# Antibody design against the YopN chaperone SycN-like protein from Hahella

Target sequence: MMQDAAVHLTITEFLQQLGFADFIWRGEPLTLAFERSGTLMIEPHEQGLLLVRLQEISEYDCADLIPKALRAVHYDQPLPLRAHTGMKGASQLAFIVALSRQQLSIAGLNEALGVLDYLHQQLNQ

Starting antibody Fv, with heavy (HC) and light (LC) chains each numbered sequentially: VH: EVQLVESGGGLIQPGGSLRLSCAASGFTLRDYIVSWVRQAPGKGLEWVSVIAKKGATIYADSVKGRFTISRDNSKNTLYLQMSSLRAEDTAVYYCARSEKGALAYWGQGTMVTVSS VL: DIQMTQSPFTLSASVGDRVTITCRASQSIDNYLNWYQQKPGKAPKLLIYAASKLASGVPSRFSGSESGTDFTLTISSLQPEDFATYYCQQTYATTRTFGQGTKVEIK

Here is the predicted structure of the unmutated complex.
């Protein structure tokens, strides 16, 4: 109960940092699009949040990019948070970080977003 | 004086694409949250999309994946790129500037008609 | 999504009448509610924000109030220029939604 209020405040502060003044996050699934990059999805679930970074990839690039993505999230990589990858449909590659309720703070969110940004950048090298 | 002027509306076939423009004057567009709102003929208002000061955007589910809001700060102009248009996208499209959580300034709108 | 239900859909009144328009939210939305006026062929105009605060330049005959999930726009003495359609809008959620509108017709 009280952790849900703290999670809502954390995501609301994130929206305000992006310049969405007067927007309040109430726990609904949220999709943010960024001009030069892909999409960030914020999805509540029973035990916390899923943060999903989607990027469009061409079908020509799948053979090269999917193995790179699988290697980048491999358990032996020095990531501060466990990450996952997959495809959404035929053309969107996803990186996923789950945050538990105990990890939900501004610091935890920033760390998760940092992991997603790093993984995104590894694919675009 | 704050002004918003929409343009680029017209008649288009289903599946087509169209780009609307919203020219802003009397203020710097990137300093404000700006939205597109539409109104089908004889119907009520429907929020379409919003762009934040730093360029992140949110879309209504009905247009997600088909419409892209963007802006050109050098021209002080907001855009709505519409693709995969459907008959239900037929509407007057307004751009509107937010202030204190409300749409305080509106353009006069531009009409988009999607029909075969 | 939060649904906003306006009543009545259409209202006929005489100049000088006290007019009330109601907007009901499908859940609690605190005071995150705006009212807009739209005259035929024109863009909407903001009347009320934060449920009860009058927007700049709006005549004092307009007022807003709330009770639970019911929100009311009141025109204390209807004027000929108040012939218009009125919309409420919730801003509680990131997905903003409007009511379907109330058309006020002058008898």
């Amino acid at each position: 109960m009280m952790q849900d209020a703290a999670v809502h405040l954390t995501i609301t502060e994130f929206l305000q940092q992006l310049g969405f003044a007067d927007f309040i996050w109430r726990g609904e699934p949220l999709t943010l699009a960024f001009e030069r990059s892909g999409t960030l999805m914020i999805e509540p679930h029973e035990q916390g949040l899923l943060l999903v970074r989607l990027q469009e990839i061409s079908e020509y690039d799948c053979a090269d990019l999917i193995p790179k993505a699988l290697r980048a999230v491999h358990y032996d990589q020095p990531l501060p948070l466990r990450a996952h990858t997959g495809m959404k449909g035929a053309s969107q590659l996803a990186f996923i970080v789950a945050l538990s309720r105990q990890q939900l703070s501004i610091a935890g969110l920033n760390e998760a977003l940092g992991v997603l940004d790093y993984l995104h950048q590894q694919l675009n090298q | 004086e704050v002004q918003l002027v929409e343009s680029g509306g017209g008649l288009i076939q289903p599946g087509g694409s169209l780009r609307l423009s919203c020219a802003a004057s009397g203020f710097t567009l990137r300093d404000y949250i700006v939205s597109w709102v539409r109104q089908a003929p004889g119907k009520g208002l429907e929020w379409v999309s919003v762009i934040a000061k730093k360029g992140a955007t949110i879309y209504a589910d009905s247009v997600k994946g088909r419409f892209t809001i963007s802006r050109d700060n050098s021209k002080n102009t907001l855009y709505l790129q519409m693709s995969s248009l459907r008959a239900e996208d037929t509407a007057v499209y307004y751009c509107a500037r937010s202030e204190k959580g409300a749409l305080a300034y509106w353009g006069q709108g531009t009409m988009v008609t999607v029909s075969s | 999504d939060i649904q906003m239900t306006q009543s009545p859909f259409t209202l006929s009144a005489s100049v000088g009448d006290r007019v009330t328009i109601t907007c009901r939210a499908s859940q609690s939305i605190d005071n995150y509610l705006n009212w807009y006026q739209q005259k035929p062929g024109k863009a909407p105009k903001l009347l009320i924000y934060a449920a009860s605060k009058l927007a700049s330049g709006v005549p004092s005959r307009f007022s807003g109030s709330e009770s639970g999930t019911d929100f009311t726009l009141t025109i204390s003495s209807l004027q000929p220029e108040d012939f218009a359609t009125y919309y409420c809008q919730q801003t509680y959620a990131t997905t903003r939604t409007f009511g379907q509108g109330t058309k006020v017709e002058i008898k």

All structures and binding changes here were predicted by computation, and none was checked by experiment.

## Step 1: HC G101->Y and LC T94->L

HC G101, in CDR-H3, hydrogen-bonded through its backbone to target D22. LC T94, in CDR-L3, rested against target F23 and bonded to E28 through both backbone and side chain.

With these changes, the binder appeared in the prediction to fall far behind the incumbent, the best design so far. HC Y101 added packing against target D22. LC L94 reached target L15 and L30 but lost the side-chain bond to E28, which the extra nonpolar contact may not have repaid.

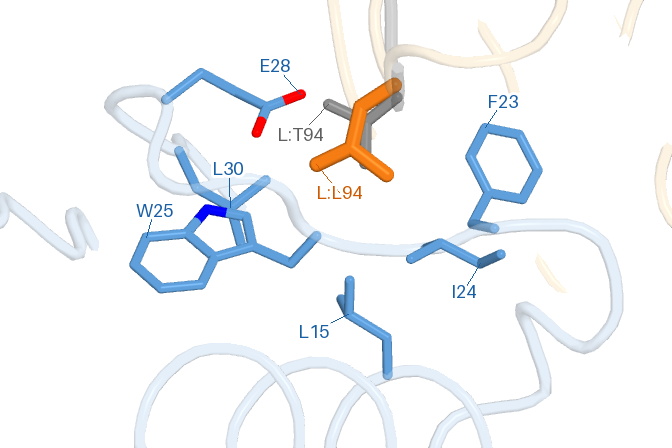
LC T94->L near target L15, F23, E28 and L30, with the old side chain gray, the new one orange and the target blue. Only one of the repeated predictions is pictured each time, with dashes for its possible hydrogen bonds; the text follows the consensus of the predictions, so the two can differ.

## Step 2: HC V50->K and LC Y32->Q

HC V50, in CDR-H2, lay against target F20 and F23. LC Y32, in CDR-L1, leaned on target I24.

The pair was predicted to make the binder far less potent than the incumbent. No reliable complex emerged, so the new contacts were unknown. A charge pressed against phenylalanines was one plausible liability.

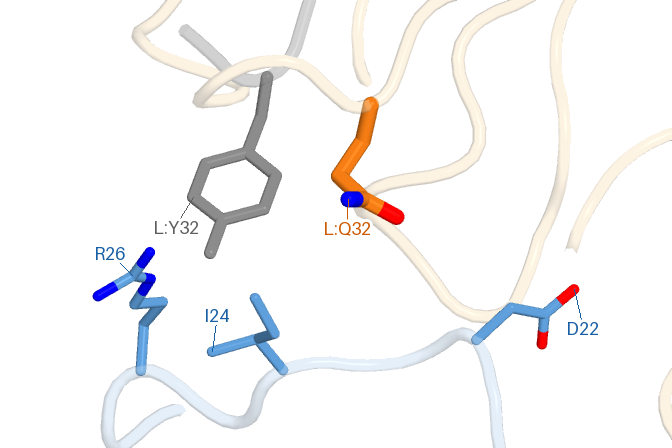
LC Y32->Q beside target D22, I24 and R26.

## Step 3: HC G55->L and LC Y92->F

HC G55, in CDR-H2, only grazed target A33 and E35. LC Y92, in CDR-L3, lay against target R26 and bonded to it through its backbone.

These changes seemed strongly unfavorable to predicted binding. LC F92 kept both interactions and HC L55 remained peripheral, but HC T57 lost its side-chain bond to target A33. The contacts did not explain so large a drop.

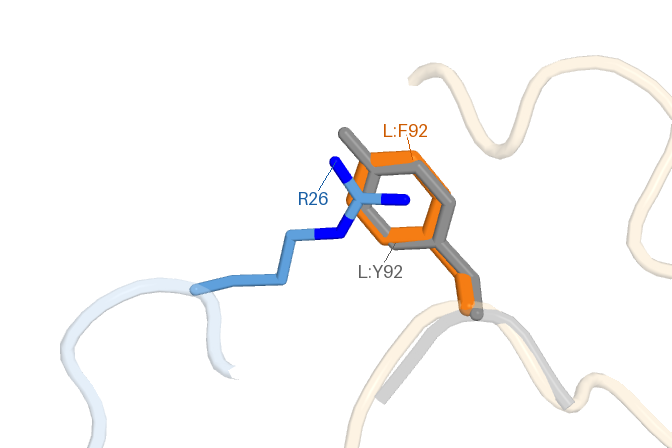
LC Y92->F beside target R26.

## Step 4: LC A93->S and LC T94->N

LC A93 brushed target I24, R26 and E28, while neighboring LC T94 engaged target F23 and E28.

With both made, the binder was expected to bind far worse. Its placement was uncertain. Asparagine is polar but lacks threonine's branched shape, which may have mattered between an aromatic ring and a carboxylate.

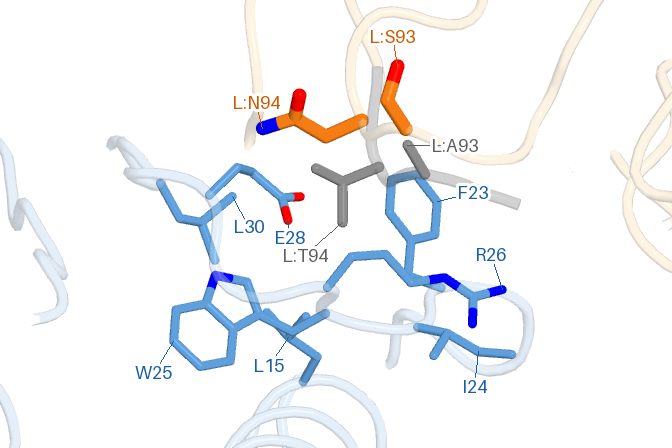
LC A93->S and T94->N near target F23, R26 and E28.

## Step 5: HC V50->I and HC K54->N

HC V50 touched target F20 and F23. HC K54, also in CDR-H2, lay against target L18 and hydrogen-bonded to the backbones of Q17 and L18.

The computed effect against the incumbent was a large reduction in binding, with no dependable binding arrangement. Isoleucine might have crowded the phenylalanines, or the shorter asparagine might have failed to reach target Q17.

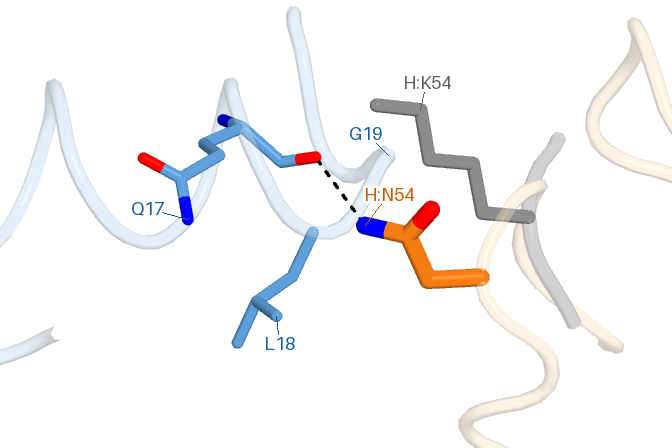
HC K54->N beside target Q17, L18 and G19.

## Step 6: HC I51->L and LC Y32->W

HC I51, in CDR-H2, scarcely met target F20, and LC Y32 rested on target I24.

With these in place, the modelled binder underperformed the incumbent. HC L51 made no lasting contact, while LC W32 covered target D22 as well as I24. HC T57 again lost its side-chain bond. The larger ring's added contact was evidently not enough to help this pair.

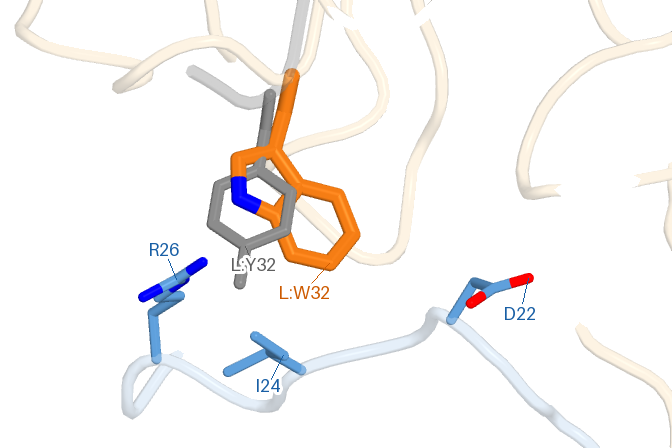
LC Y32->W beside target D22, I24 and R26.

## Step 7: HC Y59->H and LC T94->S

HC Y59, in CDR-H2, skimmed target A33. LC T94 sat against target F23 and bonded to E28.

So changed, the binder appeared in the model to trail the incumbent by far. HC H59 only brushed target T31, and LC S94 kept threonine's interactions, leaving no clear explanation. Still, every replacement of LC T94 had accompanied a large drop, suggesting that both its hydroxyl and methyl mattered.

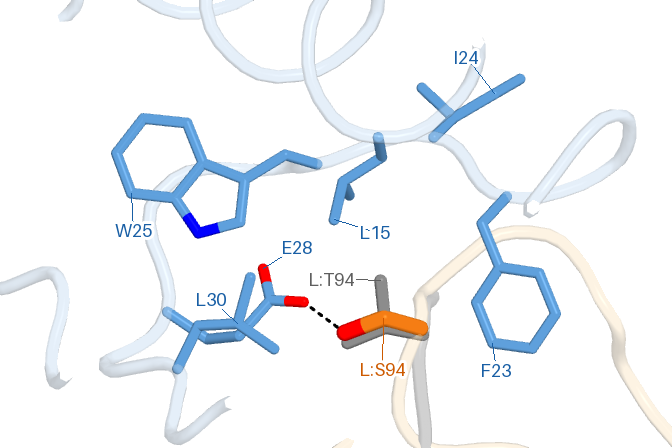
LC T94->S near target F23 and E28.

## Step 8: HC V50->R and HC A56->R

HC V50 met target F20 and F23, and HC A56, in CDR-H2, nestled against target F20 and F34.

The arginines were predicted to leave the binder far less potent than the incumbent. The complex could not be modelled reliably. Long, charged side chains probably suited this aromatic patch poorly.

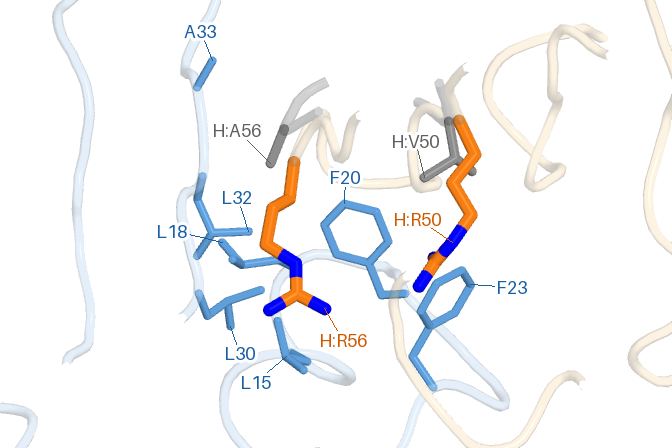
HC V50->R and A56->R, overlaid on the earlier design's pose, near target F20, F23 and L32.

## Step 9: HC V50->T and HC A52->K

HC V50 adjoined target F20 and F23, while HC A52, in CDR-H2, fitted against the target loop at G19 and F20.

The pair seemed highly unfavorable to computed binding and gave no trustworthy structure. Threonine added polarity beside the rings, and lysine may have lacked room. Every change at HC V50 had fared badly, although none was tested alone.

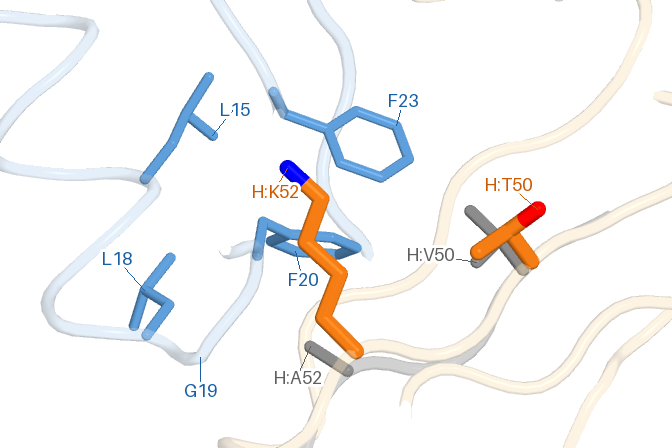
HC V50->T and A52->K, overlaid on the earlier design's pose, near target G19, F20 and F23.

## Step 10: HC K100->L and LC Y92->L

HC K100, in CDR-H3, lightly touched target D22. LC Y92 lay against target R26 and made a backbone bond to it.

With these made, much worse binding was expected, and the binder's position was unresolved. Losing a positive charge near an aspartate could have contributed. So could losing tyrosine, whose replacement by phenylalanine had also accompanied a large drop.

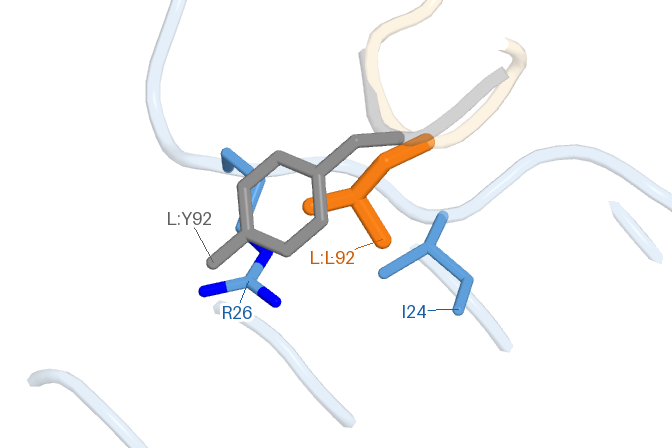
LC Y92->L beside target I24 and R26.

## Step 11: HC T57->A and LC A93->R

HC T57, in CDR-H2, bonded through both backbone and side chain to the backbone of target A33, on a strand. LC A93 merely brushed target I24, R26 and E28.

The predicted effect was an improvement, and this design became the incumbent. HC A57 kept the backbone pairing. LC R93 formed a salt bridge with target E28 and a hydrogen bond to the R26 backbone. HC Y59 also settled against target A33, and LC T94 against target L30. Charge pairing was a likely contributor, though neither change was isolated.

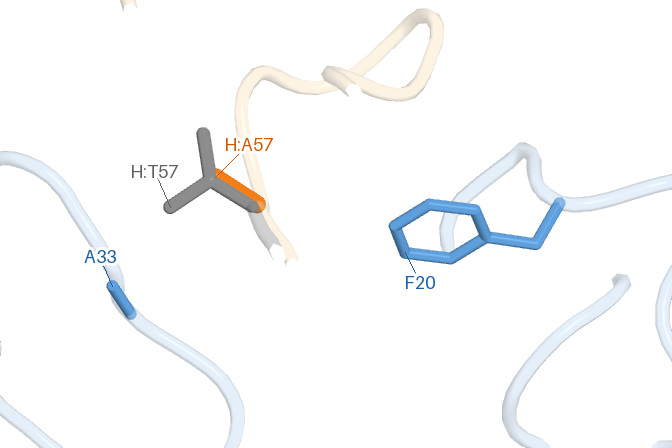
HC T57->A beside target F20 and A33.

## Step 12: HC A56->V and LC Y32->E

HC A56 touched target F20 and F34, and LC Y32 touched target I24.

With these in place, the modelled binder roughly matched the incumbent, which was retained. HC V56 additionally reached target L18 and L32, and LC D30 formed a salt bridge with target R26. However, LC E32 only grazed the target, and HC I58 lost contact with target F23. Gains and losses may have cancelled.

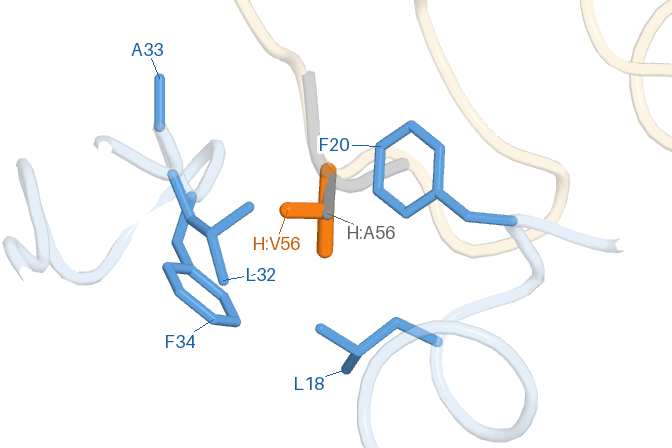
HC A56->V among target L18, F20, L32 and F34.

## Step 13: HC A57->S and HC G101->K

Both old residues hydrogen-bonded through their backbones, HC A57 to target A33 and HC G101 to target D22.

The changed binder appeared to underperform the incumbent in the prediction. Both bonds survived, and HC K101 lay against target D22 without forming a salt bridge. The contacts showed no obvious cost, but this result and step 1 hinted that CDR-H3 favored glycine's flexibility.

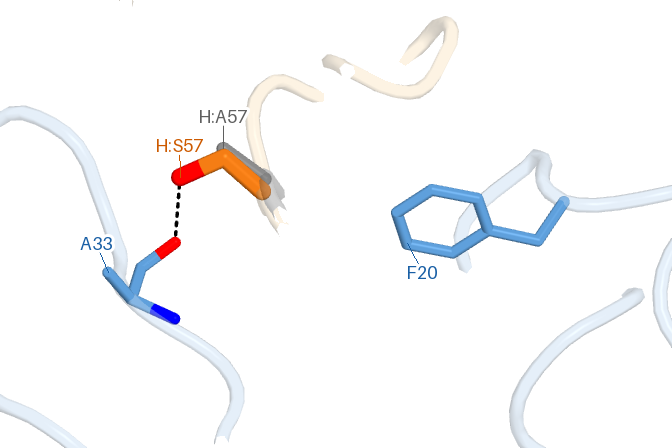
HC A57->S beside target F20 and A33.

## Step 14: HC K53->T and LC D30->E

HC K53, in CDR-H2, rested on target G19. LC D30, in CDR-L1, had no persistent target contact.

The pair was predicted to make the binder more potent than the incumbent, and both changes were carried forward. HC T53 only skimmed target L18 and G19, and LC E30 just reached target R26. The longer acid may have brought its charge nearer that arginine, but such faint contacts left the gain largely unexplained.

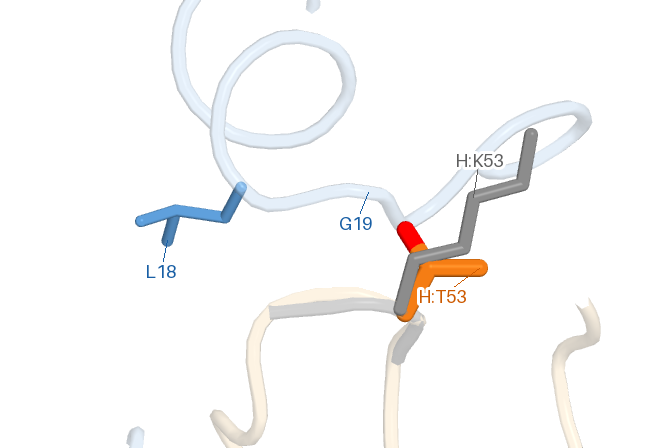
HC K53->T beside target L18 and G19.

## Step 15: HC A56->M and LC R96->S

HC A56 lay against target F20 and F34, and LC R96, in CDR-L3, against target F23.

These changes seemed very unfavorable to predicted binding. HC M56 extended to target L18, L32 and L40, and nearby HC residues picked up target E35. Meanwhile LC S96 lost steady contact, HC K54 lost its backbone bond to target L18, and HC I58 and LC T94 lost some packing. Methionine may have shifted CDR-H2 while serine left target F23 less covered.

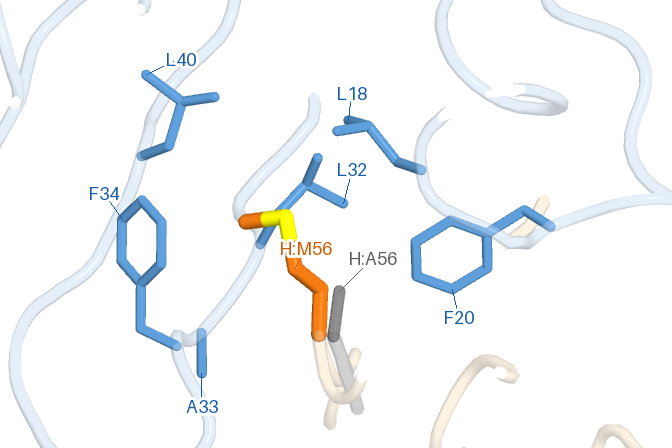
HC A56->M among target L18, F20, L32, F34 and L40.

## What the target wants from a binder

The best design came from step 14. It carried HC K53->T, HC T57->A, LC D30->E and LC A93->R, and was predicted to bind better than the start, with a confidently modelled interface.

Final sequence: VH: EVQLVESGGGLIQPGGSLRLSCAASGFTLRDYIVSWVRQAPGKGLEWVSVIATKGAAIYADSVKGRFTISRDNSKNTLYLQMSSLRAEDTAVYYCARSEKGALAYWGQGTMVTVSS VL: DIQMTQSPFTLSASVGDRVTITCRASQSIENYLNWYQQKPGKAPKLLIYAASKLASGVPSRFSGSESGTDFTLTISSLQPEDFATYYCQQTYRTTRTFGQGTKVEIK

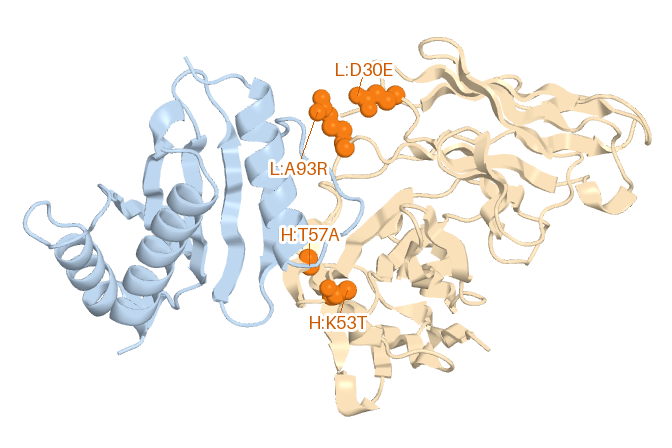
The final complex, with the target pale blue, the binder pale orange and side chains that differ from the start as orange spheres.

The predictions favored nonpolar cover for target F20, F23, L30, L32 and F34, supplied by HC I33, V50, A52, A56 and I58. Small residues suited HC 52 and 56, with valine apparently tolerated at 56. HC K54, A57 and G101 provided backbone hydrogen bonds to target L18, A33 and D22, respectively, and the bond at HC 57 needed no polar side chain.

On the light chain, the predictions favored tyrosine at LC 92 against target R26, arginine at LC 93 opposite target E28, threonine at LC 94 between target F23 and E28, and arginine at LC 96 over target F23. LC Y32 covered target I24 but appeared more replaceable.

The predictions argued against long, charged side chains at HC 50, 52 and 56, against replacing HC V50, HC G101, LC Y92 or LC T94, and against adding bulk merely to gain contacts. Because changes always came in pairs, each single-position preference remained an inference.